# Nanobody interface review: an Aspergillus SLT domain protein

The target was the transglycosylase SLT domain-containing protein from Aspergillus.

Target sequence: MKLSHTAILLFTIFQSSLAIPEKRADDPATIAAIKVMAHRMVKNGESYNCLAAIIDRQSGWDYEAKNPSSGAYGLFQAYPPDRMASAGGDWKTNPETQLEWGLDYIRSRHRTACAAWKTLKETGSW

Starting nanobody, numbered sequentially along the chain: QVQLQESGGGLVQAGGSLRLSCAASGNIFSTSNSGWYRQAPGKEREFVAAIGSRGRTNYADSVKGRFTISRDNAKNTVYLQMNSLKPEDTAVYYCASGAGLYWGQGTQVTVSS

Predicted complex (target, then binder):
């Protein structure tokens, strides 16, 4: 009835949270998780809808999206892409770091997501 | 417009410590992510450490456990405590904030063997 000694060790290993998110960046479940993360990261008084419109236009929520000509990268198509390192060194593979960068950019450059979205719609850049 | 100024660089023996400071002319560190980057001669600039506006820290693998980033919002200053320095840490160290809109002029760190 009781699990073997090996089963106890396997249970301990599985609890260690070493599971890598191996899902592709364009996978619908991955995109859904990033949308939830973005929604949590907006502060009271900030527009999730305008933030989401920017991300959708720029990358379709693919945090590994890369423009093959310019090298613009990630959720916001940052260019040059190493700008995102200001939010963390894991910017290539961590969508939370990309979101932190993008929110910081919006707040620093445009003050609000809706102002940033308006600029992107009107000029094609932001 | 925000200006950033690094200080605290210098010459130090391997195994030694330095503390870098980055002072901002405006109130930016409580609302923006900030970080340290370094560039050795002939090499590309590389990420060292970052602290988010909410206090989350991130470090390059090469400095984890040796360097600590911190922030004092009252002084509008971000710090990099560098311990157990190695000759390969020799570089100009830059502070950056505002999602890469603002950069300091850099401070030289030289670690002699």
């Amino acid at each position: 009835m009781k699990l073997s000694h090996t089963a106890i060790l396997l249970f301990t290993i599985f609890q260690s949270s070493l599971a890598i998110p191996e899902k592709r960046a364009d996978d619908p479940a991955t995109i859904a998780a990033i949308k939830v993360m973005a929604h949590r990261m907006v502060k009271n008084g900030e527009s999730y809808n305008c933030l989401a419109a920017i991300i959708d236009r720029q990358s379709g929520w693919d945090y590994e999206a890369k423009n093959p000509s310019s090298g613009a990268y990630g959720l916001f198509q940052a260019y040059p892409p190493d700008r995102m390192a200001s939010a963390g060194g894991d910017w290539k593979t961590n969508p939370e770091t990309q979101l932190e960068w993008g929110l910081d950019y919006i707040r620093s450059r445009h003050r609000t997501a809706c102002a940033a979205w308006k600029t992107l719609k009107e000029t094609g850049s932001w | 417009q925000v200006q950033l100024q690094e200080s605290g660089g210098g010459l130090v023996q391997a195994g030694g410590s330095l503390r870098l400071s980055c002072a901002a002319s405006g109130n930016i560190f409580s609302t923006s992510n900030s970080g340290w980057y370094r560039q050795a001669p002939g090499k590309e600039r590389e990420f060292v450490a970052a602290i988010g506006s909410r206090g989350r820290t991130n470090y390059a693998d090469s400095v984890k456990g040796r360097f600590t980033i911190s922030r004092d919002n009252a002084k509008n200053t971000v710090y990099l405590q560098m311990n157990s320095l190695k000759p390969e840490d020799t570089a100009v160290y830059y502070c950056a904030s505002g999602a890469g809109l603002y950069w300091g002029q850099g401070t030289q760190v030289t670690v002699s063997s």

Every structure and binding outcome described here came from computation rather than measurement.

## CDR3 and the target helix around Tyr105

Introduced into the starting binder, L101Y was a predicted improvement for binding. Leu101 in CDR3 had rested against target Ser108, whereas the tyrosine also reached target Tyr105 and Arg109. The broader ring probably covered this helix face better, outweighing losses elsewhere that included the salt bridge from binder Arg54 to target Glu100. This mutant became the running best.

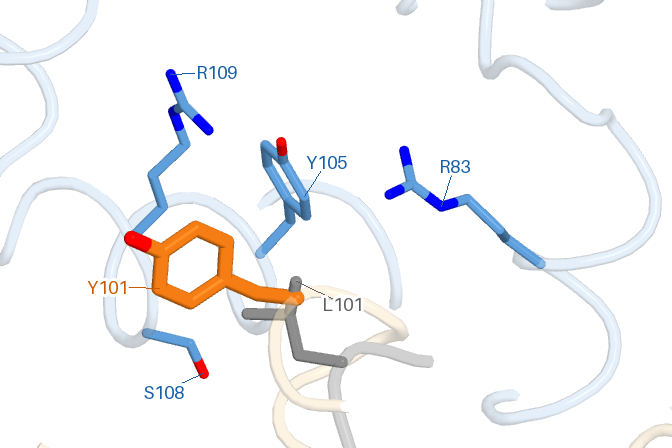
L101Y, with the old side chain in gray, the new one in orange, and target Arg83, Tyr105, Ser108 and Arg109 in blue. Here and below, any dashes link polar atoms that lie close in one sampled model; the text follows the consensus of the predictions, so the two can differ.

Y101D was evaluated for its effect on binding, and the computed call was strongly unfavorable. No reliable bound arrangement emerged. Although target Arg109 offered a positive charge nearby, a short carboxylate presumably could not replace the ring's packing. The binder kept Tyr101.

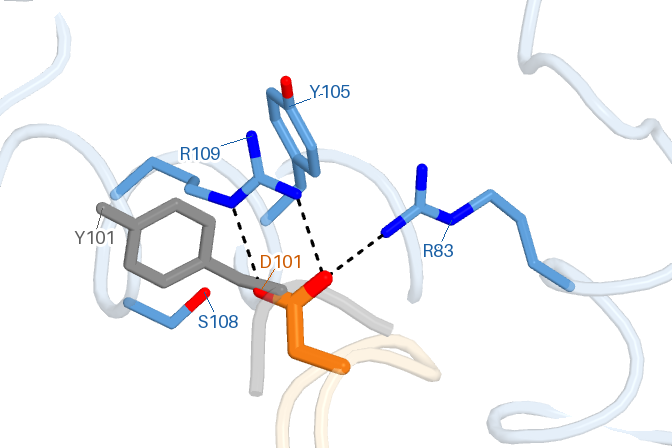
Y101D beside target Arg83, Tyr105, Ser108 and Arg109.

Bearing the A99K substitution, the binder was predicted to bind far less strongly. Binder Ala99 had nestled against target Trp101, Asp104 and Tyr105, with its backbone hydrogen-bonded to that tryptophan. The mutant could not be placed with confidence, suggesting that lysine was too long for the site despite the neighboring acid.

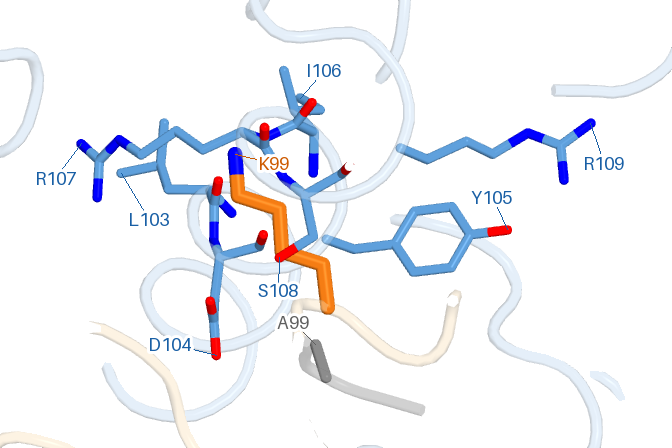
A99K laid onto the earlier design's pose, with target Leu103 through Arg109.

## CDR2 and CDR1 between target Gly88 and Asp104

Against the target, the N58H form performed far worse than the running best in the predictions. Asn58 in CDR2 had hydrogen-bonded to the backbone of target Ala85 and Gly89. Histidine kept the packing against target Gly88 but lost those bonds, probably because its ring could not reproduce the amide's geometry.

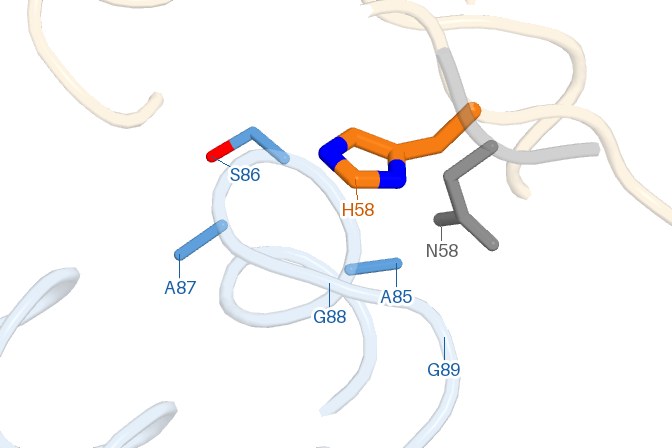
N58H alongside target Ala85 through Gly89.

As a result of R56W, much of the predicted affinity toward the target was lost. Arg56 in CDR2 had formed a salt bridge with target Glu100, and the mutant had no dependable pose. Losing the charge, adding a bulky ring, or both could have been responsible.

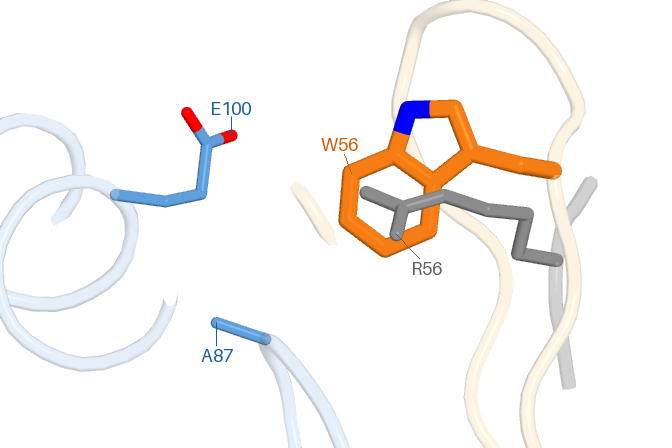
R56W near target Ala87 and Glu100.

As I read the prediction, N33D was a large loss for binding. Like Asn33 in CDR1, the aspartate touched target Ser86 and bonded through its backbone to target Asp104. However, it put a negative charge close to target Glu100 and Asp104, making repulsion the likely cause.

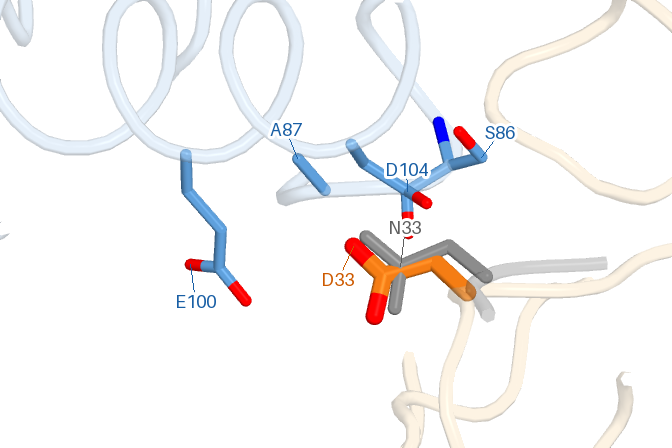
N33D among target Ser86, Ala87, Glu100 and Asp104.

## CDR3 beside target Trp101

Introduced into the running best, A99Y was a major setback for modelled binding. Alanine's close fit against target Trp101, Asp104 and Tyr105 gave way to an uncertain pose. Since tyrosine and lysine differ in chemistry but are both large, crowding seemed the common problem.

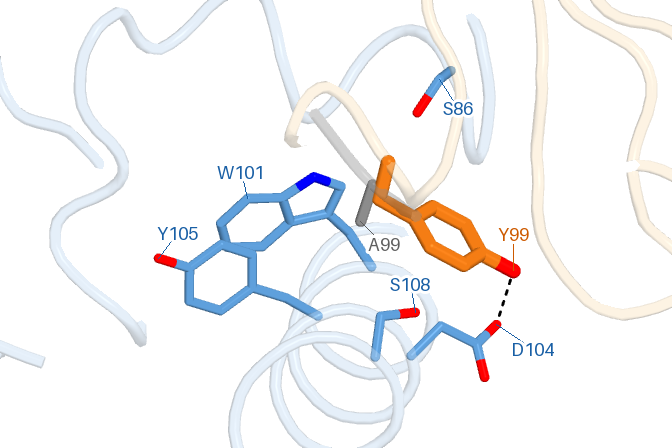
A99Y with target Ser86, Trp101, Asp104, Tyr105 and Ser108.

When A99G was evaluated, the predicted effect on binding was favorable. Glycine gave up alanine's packing, but its backbone bonded to target Asp104 as well as Trp101. Removing the methyl group may have let the main chain settle closer to the helix, consistent with the results for larger residues. The running best became L101Y+A99G.

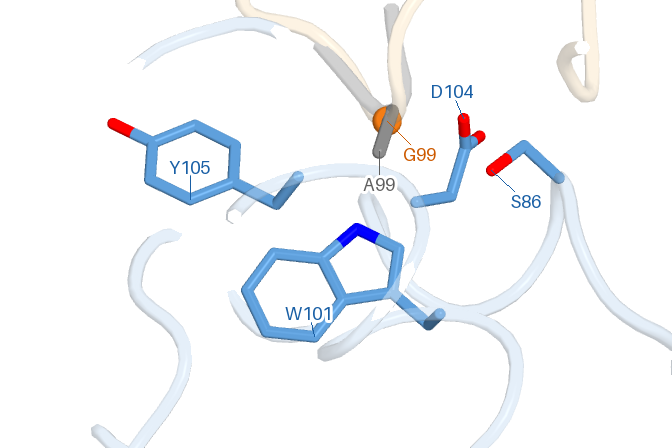
A99G with target Ser86, Trp101, Asp104 and Tyr105.

## CDR2 along target Ala85 to Gly89

With the G52N substitution, the binder was expected to bind the target more strongly. Gly52 in CDR2 had made no consistent contact, and asparagine only grazed target Ser86 and Ala87. The benefit may have been indirect: binder Asn33 gained a hydrogen bond and packing with target Asp104, and binder Arg54 recovered its salt bridge to target Glu100. The running best became L101Y+A99G+G52N.

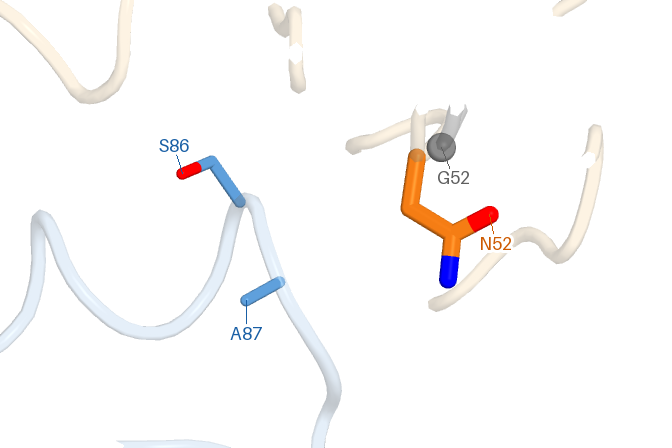
G52N next to target Ser86 and Ala87.

The N58K form was computed to perform far worse than the running best. Binder Asn58 had bonded to the backbone of target Ala85 and lain against the target's Gly88 and Gly89 loop, while the mutant yielded no trustworthy complex. Together with the histidine result, this suggested that the exposed backbone suited a short, neutral amide.

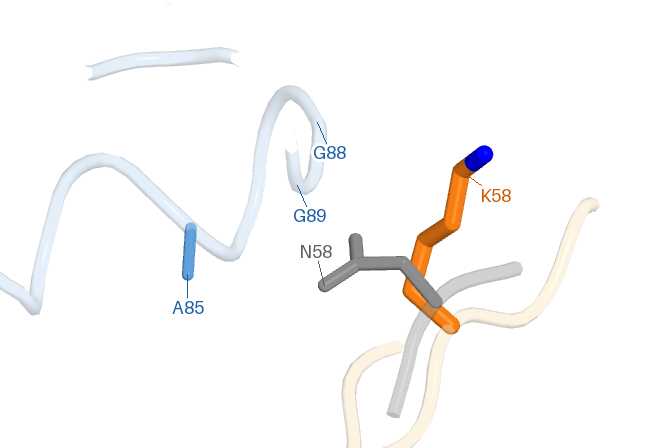
N58K beside target Ala85, Gly88 and Gly89.

## CDR1 and CDR3 around target Asp104

As a result of G98A, predicted affinity fell sharply. Both glycine and alanine at this CDR3 position only brushed target Asp104, Tyr105 and Ser108, so local contacts did not explain the drop. Elsewhere, binder Ser32 and Asn33 lost hydrogen bonds to target Asp104, and binder Phe47 lost its backbone bond to target Asp82. Glycine may have allowed a loop shape that supported those contacts.

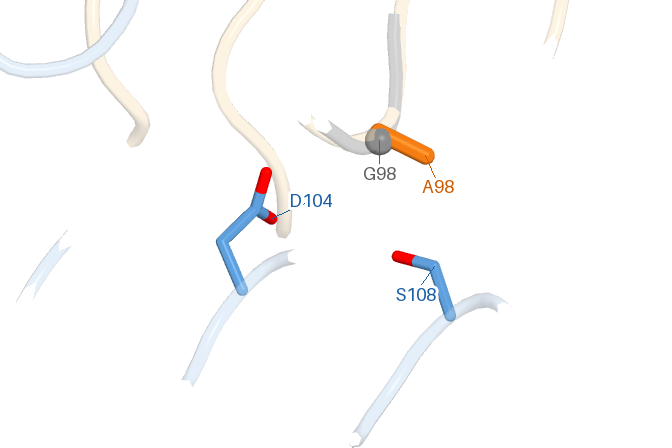
G98A near target Asp104 and Ser108.

In my reading, N33L was a loss for predicted binding. Leucine kept the backbone bond to target Asp104 and extended the packing to target Trp101, but could not make asparagine's side-chain bond to Asp104. Other contacts rearranged, and binder Arg54 lost its salt bridge. The added hydrophobic surface apparently did not compensate.

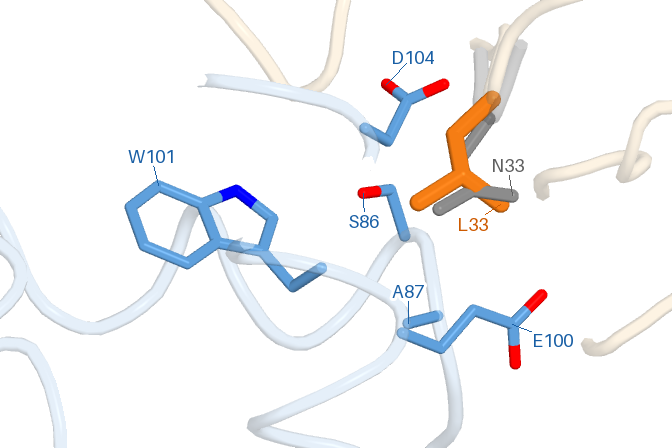
N33L among target Ser86, Ala87, Glu100, Trp101 and Asp104.

Placed in the running best, S32N was a neutral change for predicted binding. Ser32 in CDR1 had hydrogen-bonded to target Asp104, and asparagine kept that bond while adding one to target Ser108. The extra contact brought no clear benefit, perhaps because it merely replaced a bond to water. The substitution was not carried forward.

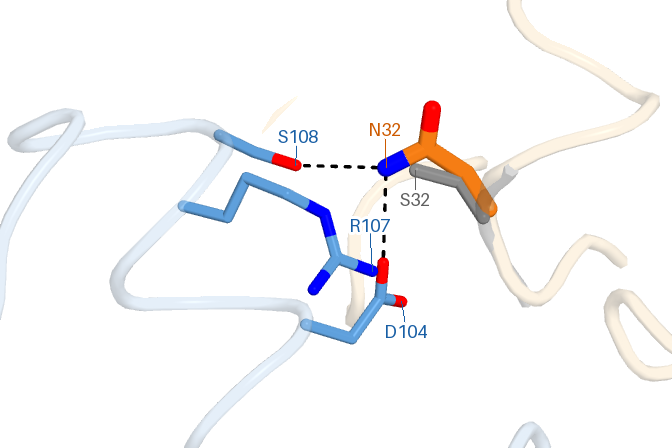
S32N beside target Asp104, Arg107 and Ser108.

N33I was assessed for its effect on binding, and the computed call was unfavorable. Isoleucine added packing against target Glu100 but, like leucine, lacked the side-chain bond to target Asp104. Binder Ser32 also lost its bond to that aspartate. Taken together, the mutants at binder position 33 pointed to a preference for a neutral hydrogen-bond donor.

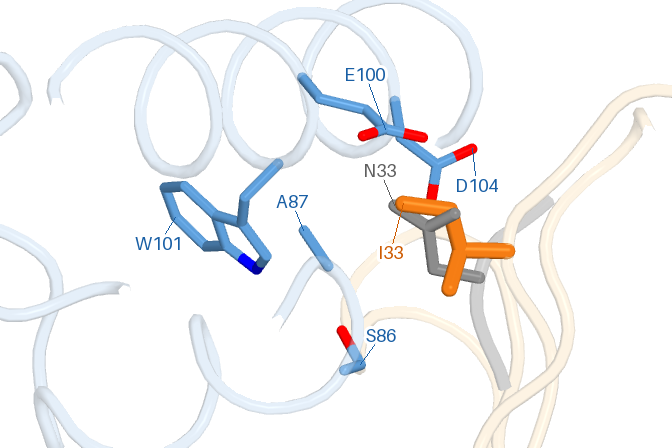
N33I among target Ser86, Ala87, Glu100, Trp101 and Asp104.

## The flanks at target Arg83 and Ser108

Carrying G100R, the binder was predicted to bind much less strongly. Gly100 in CDR3 had made only glancing contact with target Arg83 and Tyr105, and the mutant's placement was unresolved. Bulk, repulsion from target Arg83 and reduced backbone freedom were all plausible causes.

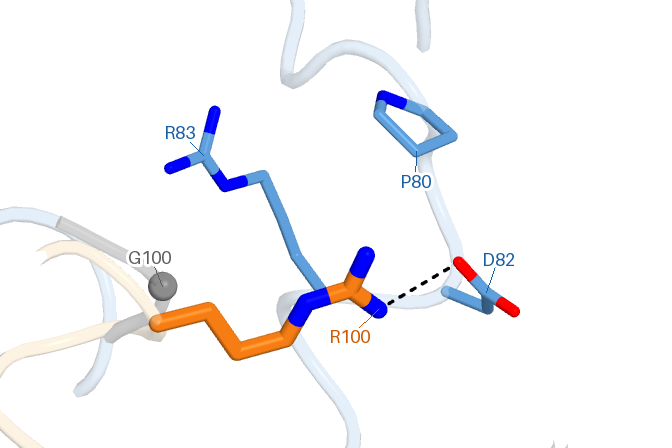
G100R near target Pro80, Asp82 and Arg83.

Against the target, the modelled G98L form fared far worse than the running best. Where glycine had scarcely met the helix, leucine packed against target Ser108 and Arg109, and the binder moved. Binder Arg45 gained a salt bridge to target Asp82, but binder Ser32 lost its bond to target Asp104 and binder Asn33 lost its packing against target Ser86 and Ala87. As with alanine, a side chain here seemed to disturb CDR1.

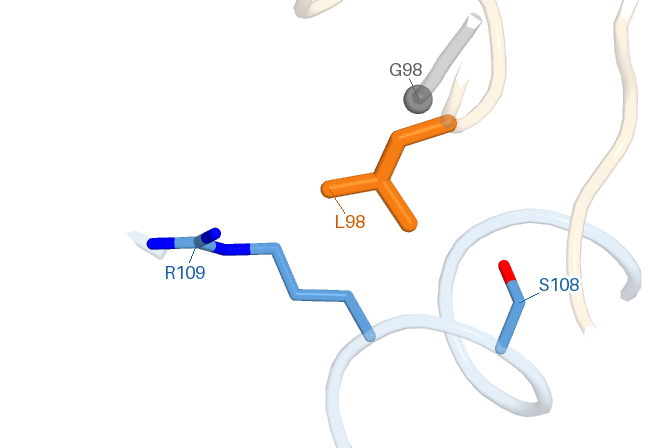
G98L with the old binder laid onto the new pose, beside target Ser108 and Arg109.

As a result of S32R, predicted affinity was neither clearly gained nor lost. Arginine traded serine's bond to target Asp104 for packing against target Arg107 and Ser108 and a hydrogen bond to the latter. Binder Asn33 also lost its side-chain bond to target Asp104. The changes appeared to balance, and the running best kept Ser32.

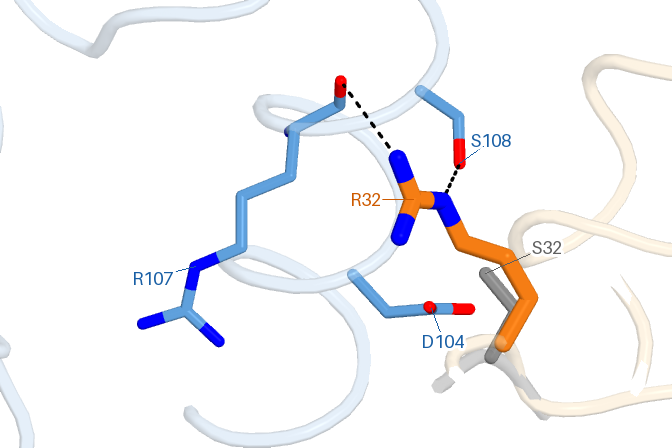
S32R beside target Asp104, Arg107 and Ser108.

## The whole interface

The best design overall was L101Y+A99G+G52N. It was predicted to bind far better than the starting nanobody, and its interface was modelled with confidence.

Final sequence: QVQLQESGGGLVQAGGSLRLSCAASGNIFSTSNSGWYRQAPGKEREFVAAINSRGRTNYADSVKGRFTISRDNAKNTVYLQMNSLKPEDTAVYYCASGGGYYWGQGTQVTVSS

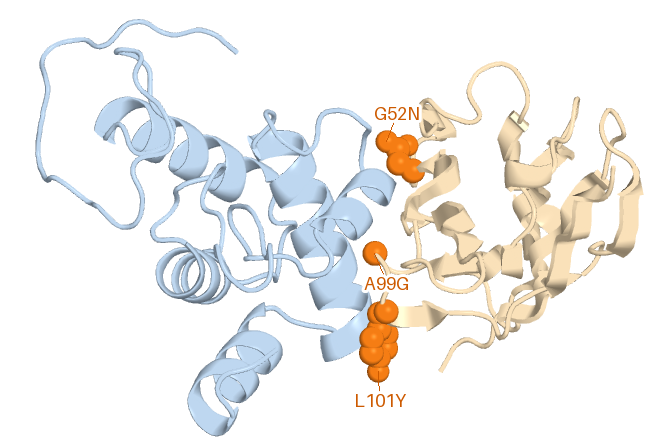
The final complex, with the target in pale blue, the binder in pale orange, and the side chains that differ from the start as orange spheres.

Along the target helix from Glu100 to Arg109, the predictions favored a glycine-rich CDR3 followed by an aromatic ring. Binder Gly99 offered its backbone to target Trp101 and Asp104, while binder Tyr101 covered target Tyr105, Ser108 and Arg109. Glycine was also preferred at binder positions 98 and 100, despite making little contact.

At the target's acidic patch, the predictions favored neutral donors and positive charge: binder Asn33 at target Asp104, and binder Arg54 and Arg56 toward target Glu100, although only Arg54 held that salt bridge in the final model. Binder Asn52 seemed to support this region indirectly, while position 32 accepted serine, asparagine or arginine.

The target stretch from Asp82 to Gly89 was best met by binder Asn58, whose amide bonded to the backbone of target Ala85. Framework Tyr37 and Phe47 also contacted this stretch, though neither was varied.

The predictions argued against enlarging binder positions 98 to 100, placing aspartate at 33 or 101, making 33 hydrophobic, putting tryptophan at 56, or replacing Asn58 with histidine or lysine. Overall, they favored keeping a close backbone fit over simply adding side-chain contacts.